Mutations in a minibinder against a DUF2185 domain-containing protein

The target is a bacterial DUF2185 domain-containing protein, possibly a single domain of it: MKLNDESDNKPVITTRYVLDANSLITYVVYDEDGDWQFFSDEDITESDACVVSVKQILELDDSLNELDLKPGQAAERSDADAPWQTIKQKSSRNNSFAEDDEN

Its site consists mainly of strands, bordered by loops and helices. The starting design is an 84-residue minibinder: MILERVFPDRRSRKGDRLRIRMELDPARRVVRVEVRSSGGRSVRRVLPVQNAANLENPEFVDELFFLASRMIYRWFLAEEARRQ

The predicted pose of the binder on its target:
């Protein structure tokens, strides 16, 4: 699924760090249920989750237009200049509501 | 505004239902979600929504209910693991 083929009004999950602190999006999940989640490098908890539309998240970062993921895949990059690399979704705790075991 | 929808609990073999109640609060830019299972479990979450205008868009709200209906299983598991 290409992120830019999603409906503009589809709700997706990101974090207050991405929205309020302008943290760089470095990890994106397209889960087995077809839900998108967008993370930066910060450690997060459930209270950090925020809902935005596909339109809003694409407006924050043009590189997200490159994303084409199958259910259960993720993408990551090390910095703003690095290309997105498709990976398998990291096991457990990589949704917007759980702490990441990769501290 | 308060909306409520009932979904089949797709992980229940007993035909349990999920009652999802959403309180849309555009002034505070949040949705307060309460989920009750007919099997007795419940969870509450506050979801910040960046753009309050989306809460007036019925297509967005419909999709938000579907998103919640999928996320609740993670919420139930996380709640139980943290409360022990």
């Amino acid at each position: 699924m290409k992120l830019n083929d999603e409906s503009d009004n589809k709700p997706v999950i990101t974090t207050r760090y991405v929205l309020d602190a302008n943290s760089l999006i470095t990890y994106v999940v397209y889960d087995e249920d077809g839900d998108w989640q967008f993370f930066s490098d910060e450690d997060i908890t459930e209270s950090d989750a925020c809902v935005v539309s596909v339109k809003q998240i694409l407006e924050l970062d043009d590189s997200l237009n490159e994303l084409d993921l199958k259910p259960g895949q993720a993408a990551e990059r090390s910095d703003a200049d690095a290309p997105w690399q498709t990976i398998k979704q990291k096991s457990s705790r990589n949704n917007s509501f759980a702490e990441d075991d990769e501290n | 505004m308060i909306l409520e929808r009932v979904f089949p609990d797709r992980r229940s073999r007993k035909g349990d239902r999920l009652r999802i109640r959403m309180e849309l609060d555009p002034a505070r830019r949040v949705v307060r979600v309460e989920v009750r299972s007919s099997g007795g479990r419940s969870v509450r979450r506050v979801l910040p929504v960046q753009n309050a205008a989306n809460l007036e868009n019925p297509e967005f709200v419909d999709e938000l209910f579907f998103l919640a209906s999928r996320m609740i299983y993670r919420w139930f598991l996380a709640e139980e693991a943290r409360r022990q």

The binder's fourth strand and the following loop form backbone hydrogen bonds with target V51, while its second helix crosses target P11 and I13 toward the acidic D31, D33 and D35. All structures and binding outcomes here are computed, and none is measured. Each mutant is made from and compared with the baseline, the best design so far.

(1) The first mutant combines F60->V and R74->I in the binder's second helix. F60 rests against target P11, V51 and S53, and R74 forms a salt bridge with target D31. The pair is predicted to be strongly deleterious and is discarded. No reliable placement on the target emerges, and either the lost ring or the lost charge could be responsible.

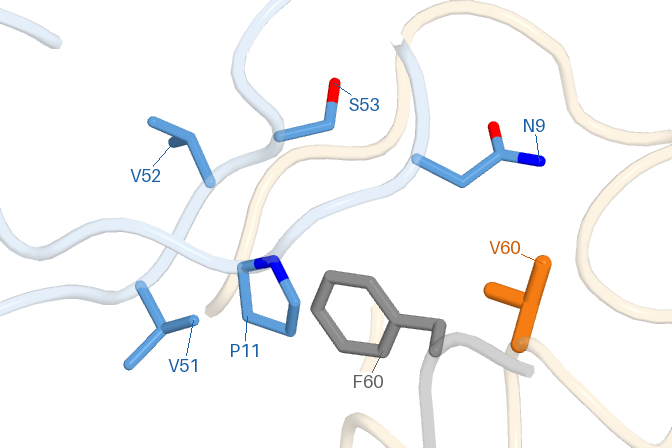
F60->V, with the old side chain in gray, the new one in orange, and target N9, P11, V51, V52 and S53 in blue. Only one of the repeated predictions is pictured each time, with dashes for its possible hydrogen bonds; the text follows the consensus of the predictions, so the two can differ.

(2) L47->I alters a strand residue touching target V51, and N54->D a first-helix residue that grazes target S53 and Q56. The mutant comes out ahead in the prediction and becomes the baseline. Local contacts are unchanged, but binder R74 reaches target E99 and binder R82 gains a salt bridge with target E46. These distant gains may contribute, though neither mutation can be credited alone.

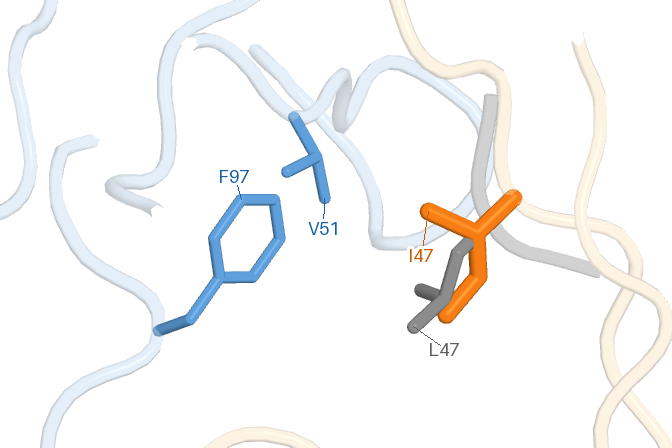
L47->I beside target V51 and F97.

(3) D54->L replaces the aspartate near target S53 and Q56, while L64->F enlarges a second-helix residue lying against target V51. This mutant falls behind in the prediction and is dropped. L54 meets target S53 and F64 still touches V51, but the binder shifts and its R82 loses the bridge to target E46. The ring may be too bulky, although its effect is not isolated.

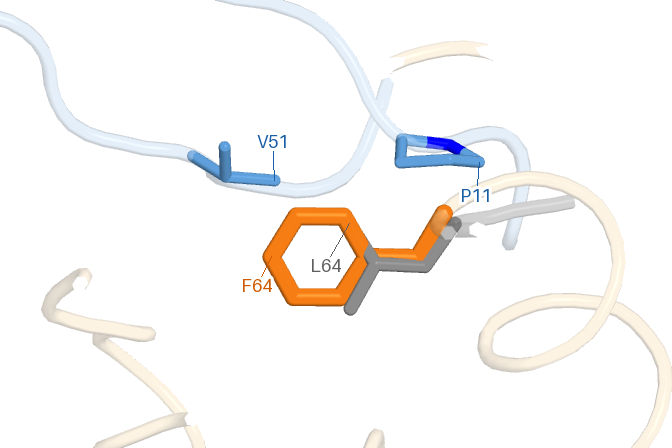
L64->F with target P11 and V51.

(4) E63->D shortens a second-helix side chain in contact with target P11. The mutation is predicted to be deleterious, so the baseline stands. D63 still touches P11, but the binder moves, separating its R70, W75 and R82 from target D35, F97 and E46, respectively, as packing or salt-bridge partners. With charge conserved, side-chain length or glutamate's greater helix propensity probably matters.

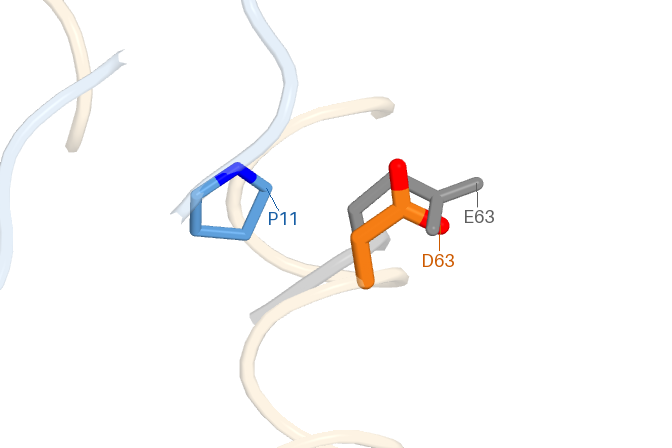
E63->D next to target P11.

(5) Q50->M is paired with D54->S. Q50, in a binder loop, contacts target L19 and V52 and hydrogen-bonds to V51 through the backbone, while D54 skims target S53 and Q56. The prediction puts the mutant behind, and it is not kept. M50 retains the glutamine's contacts and adds target Q56, which S54 only brushes. Binder R70 and R74 lose packing with target D35 and E99, perhaps outweighing that gain.

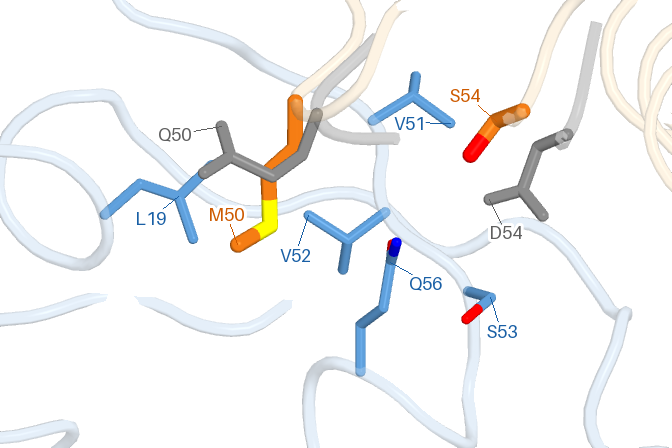
Q50->M and D54->S with target L19, V51, V52, S53 and Q56.

(6) V49->F changes a loop residue in slight contact with target V51, and M71->W a second-helix residue against target I13. Together they are predicted to be deleterious and are set aside. F49 meets V51 more fully and W71 keeps I13, but the binder shifts, and its R74 and R82 lose target E99 and E46. One or both rings may crowd the interface.

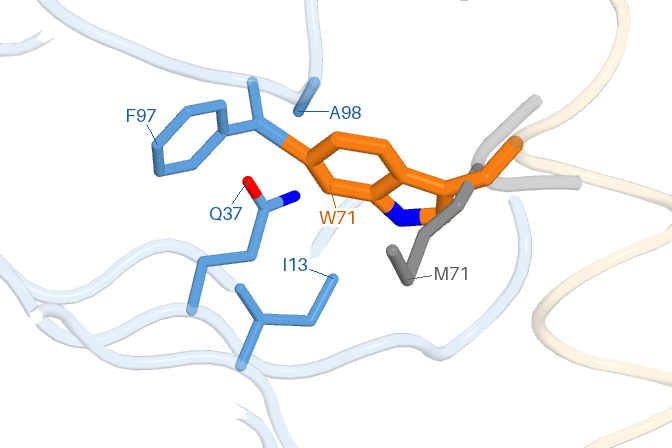
M71->W among target I13, Q37, F97 and A98.

(7) M71->L alone replaces the methionine against target I13. It is predicted to be strongly beneficial and enters the baseline. L71 keeps I13 and adds target D35 and Q37, although binder I47, R70 and R74 lose some packing. The shorter, branched leucine probably fits these target strands better and gives up less flexibility on burial.

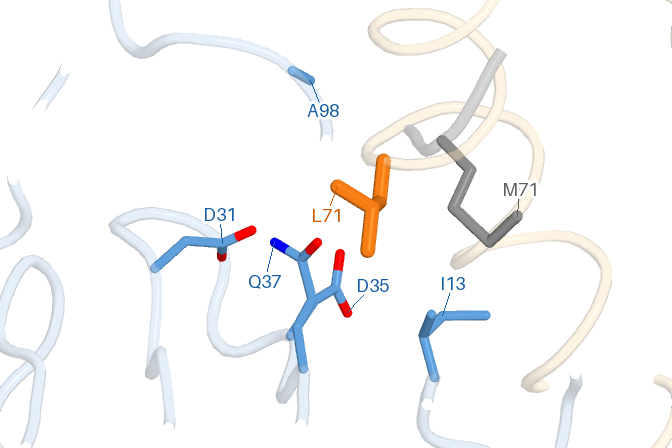
M71->L among target I13, D31, D35, Q37 and A98.

(8) R10->S and Q50->R both fall in binder loops. R10 forms a salt bridge with target D33, and Q50 contacts target L19, V51 and V52. The mutant comes out behind in the prediction and is dropped. S10 has no lasting contact, while R50 keeps the backbone bond and V52 but trades target L19 for Q56. Binder I47 and R74 gain contacts and L71 loses target D35, leaving the cause ambiguous.

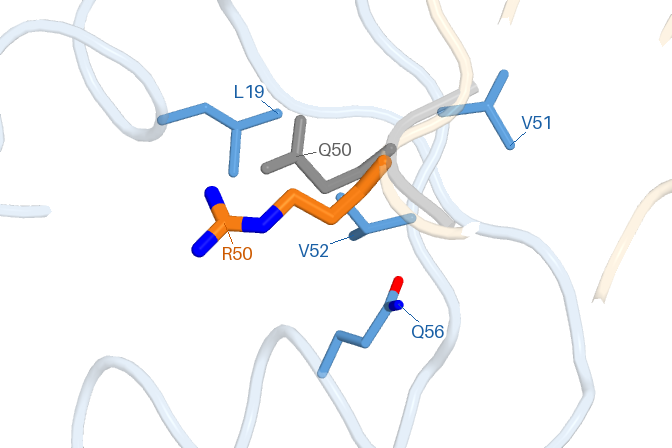
Q50->R with target L19, V51, V52 and Q56.

(9) R10->P replaces the same partner of target D33, and E79->D shortens a second-helix residue near the like-charged target E46. The pair is predicted to be neutral, and the baseline is unchanged. P10 makes no stable contact, and D79 remains near E46. The R10 salt bridge thus appears dispensable, which suggests that Q50->R is the costlier mutation in mutant 8.

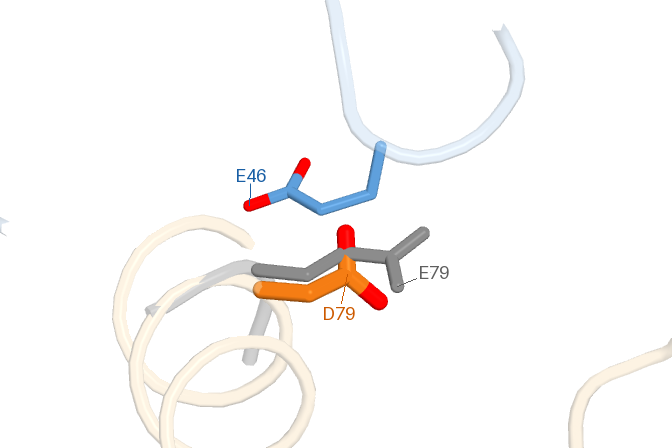
E79->D near target E46.

(10) V30->Q and V43->F lie in the binder's third and fourth strands, where neither valine consistently touches the target. This mutant comes out ahead in the prediction, and both mutations are carried forward. Neither new side chain makes a lasting contact either, so the contacts do not explain the gain.

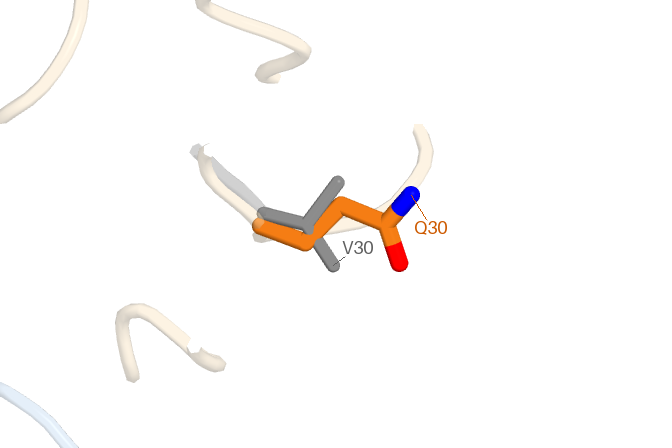
V30->Q, with no target residue close enough to draw.

(11) E63->N removes a charge beside target P11, and L71->M reverts the leucine touching target D35 and Q37. The prediction places the mutant far behind, and it is discarded. N63 keeps P11, but M71 has no persistent contact, and the binder shifts, with its R11 and R70 gaining contacts. Mutant 7 suggests that losing leucine accounts for much of the cost, though N63 may add to it.

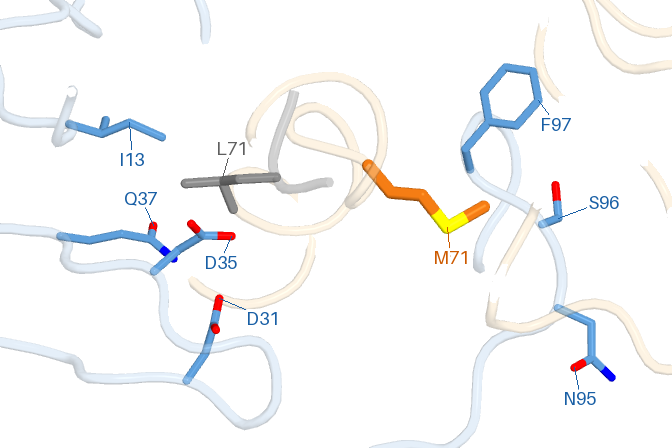
L71->M with target residues including I13, D35, Q37 and F97.

(12) R45->Y changes a fourth-strand residue against target E46, and R74->H an arginine that bridges target D31 and D33. The combination is predicted to be strongly deleterious and is not retained. Neither new residue holds a contact, and the displaced binder loses packing of its F60 and L64 against target V51 and its L67 against target I13. Histidine, shorter and mostly uncharged, probably suits the acidic patch poorly. Mutant 1 is consistent with this, but neither isolates R74.

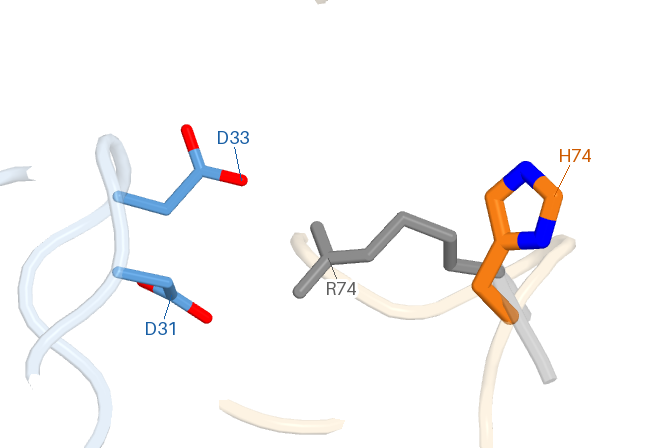
R74->H with target D31 and D33.

(13) L64->K and L71->K put charges in the second helix, where L64 touches target P11 and V51, and L71 touches target D35 and Q37. The mutant comes out far behind in the prediction and is dropped. K71 forms salt bridges with target D31, D33, D35 and E99, and K64 pairs with D35 but approaches the like-charged target K10. The binder moves, and its Q50 loses the backbone bond to target V51. The new ion pairs probably cannot repay the disrupted pairing and the cost of burying charge.

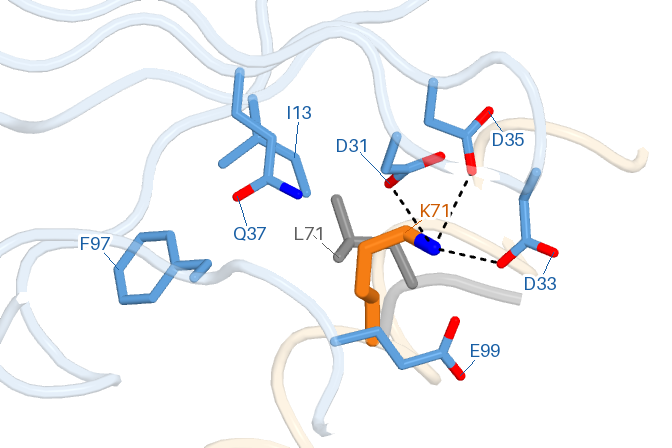
L71->K with target residues including I13, D31, D33, D35 and E99.

(14) F60->Y adds a hydroxyl to the ring lying against target P11, V51 and S53. It is predicted to be deleterious, so F60 stays. Y60 touches target N9 and P11 but leaves V51 and S53, and binder E79 loses packing with target E46. The polar group probably keeps the ring from settling against V51.

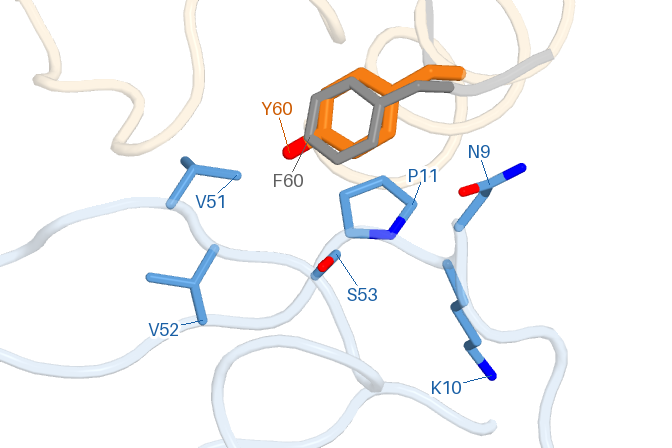
F60->Y with target N9, K10, P11, V51, V52 and S53.

(15) Q50->V shortens the loop residue that contacts target L19, V51 and V52. The baseline stays, as the mutant falls behind it in the prediction. V50 keeps the backbone bond and V52 but no longer reaches L19. Reach may matter, although M50 touches L19 in mutant 5 without a predicted benefit, so glutamine's neutral amide may count too.

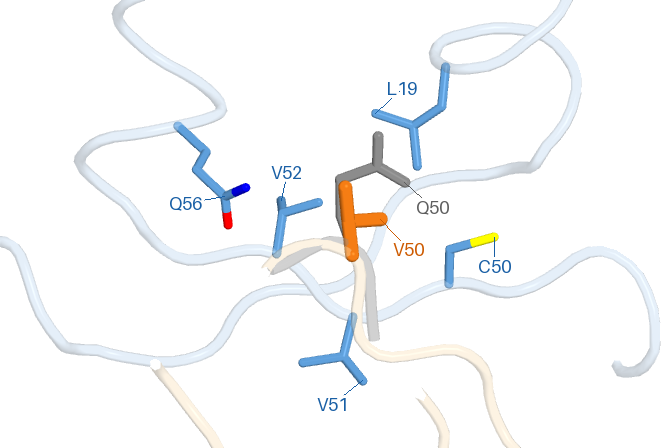
Q50->V with target L19, C50, V51, V52 and Q56.

(16) R5->G changes a first-strand residue without a stable target contact, and E79->D shortens the glutamate resting against target E46. The predicted effect is neutral, and neither is kept. G5 and D79 both lack lasting contacts. Binder V49, F60 and L67 gain packing while R45 and L71 lose some, and these changes may offset each other.

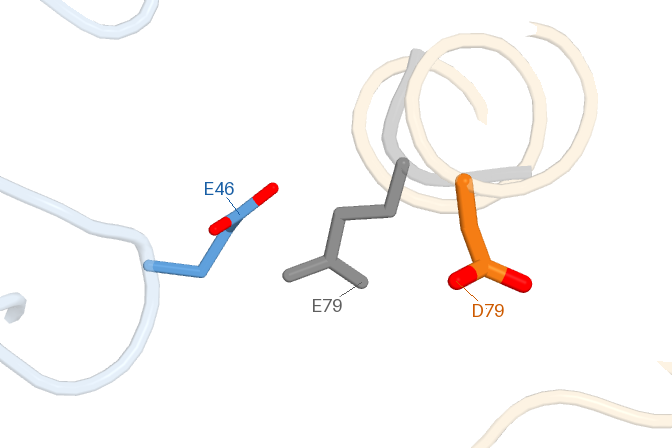
E79->D with target E46.

(17) Q50->Y replaces the glutamine against target L19, V51 and V52, and E63->G removes the side chain touching target P11. The mutant comes out behind in the prediction and is discarded. Y50 adds target C50 and Q56, but G63 hardly reaches P11, and the binder shifts. Despite gains elsewhere, its L64 loses target V51 and its L71 loses target D35 and Q37. Glycine may loosen the helix, or tyrosine may displace the loop.

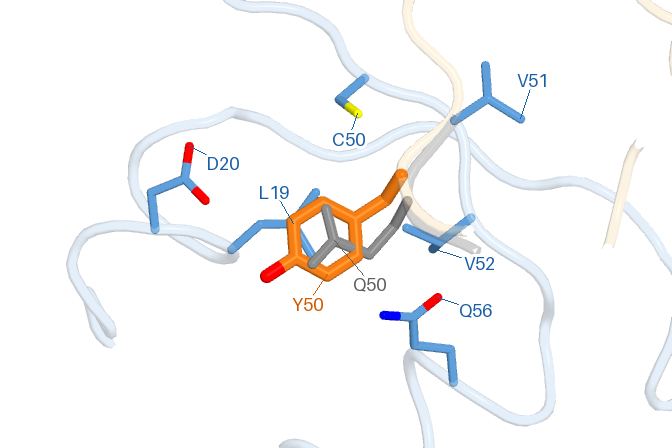
Q50->Y with target L19, D20, C50, V51, V52 and Q56.

The best design overall is mutant 10, which carries V30->Q, V43->F, L47->I, N54->D and M71->L. It comes out far ahead of the starting design in the prediction, with a confidently modelled interface. Its sequence is: MILERVFPDRRSRKGDRLRIRMELDPARRQVRVEVRSSGGRSFRRVIPVQNAADLENPEFVDELFFLASRLIYRWFLAEEARRQ

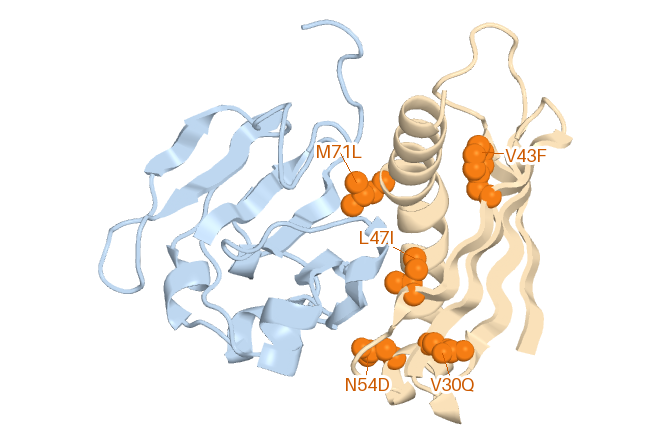
The final complex, with the target in pale blue, the binder in pale orange, and side chains that differ from the start as orange spheres.

Against this target, the predictions favor backbone pairing of binder P48 and Q50 with target V51, with glutamine preferred at position 50. They also favor a nonpolar helix face, with binder F60 and L64 over target P11 and V51, L67 against target I13, and L71 against target D35 and Q37. Leucine at 71 is the only gain traced to a single mutation. Binder W75 extends this face to target A49 and F97, though it is never varied.

Among the binder's charged residues, the predictions favor glutamate at 63 and, on evidence from paired mutations, arginine at 74 facing target D31 and D33. Binder R70 and R82 add modelled salt bridges to target D35 and E46, while positions 10 and 79 appear tolerant. The predictions disfavor tyrosine at 60, and mutants with lysines or aromatic rings at 64 and 71. Added contacts alone are a poor guide, since every mutant that shifts the binder on the target comes out behind in the prediction.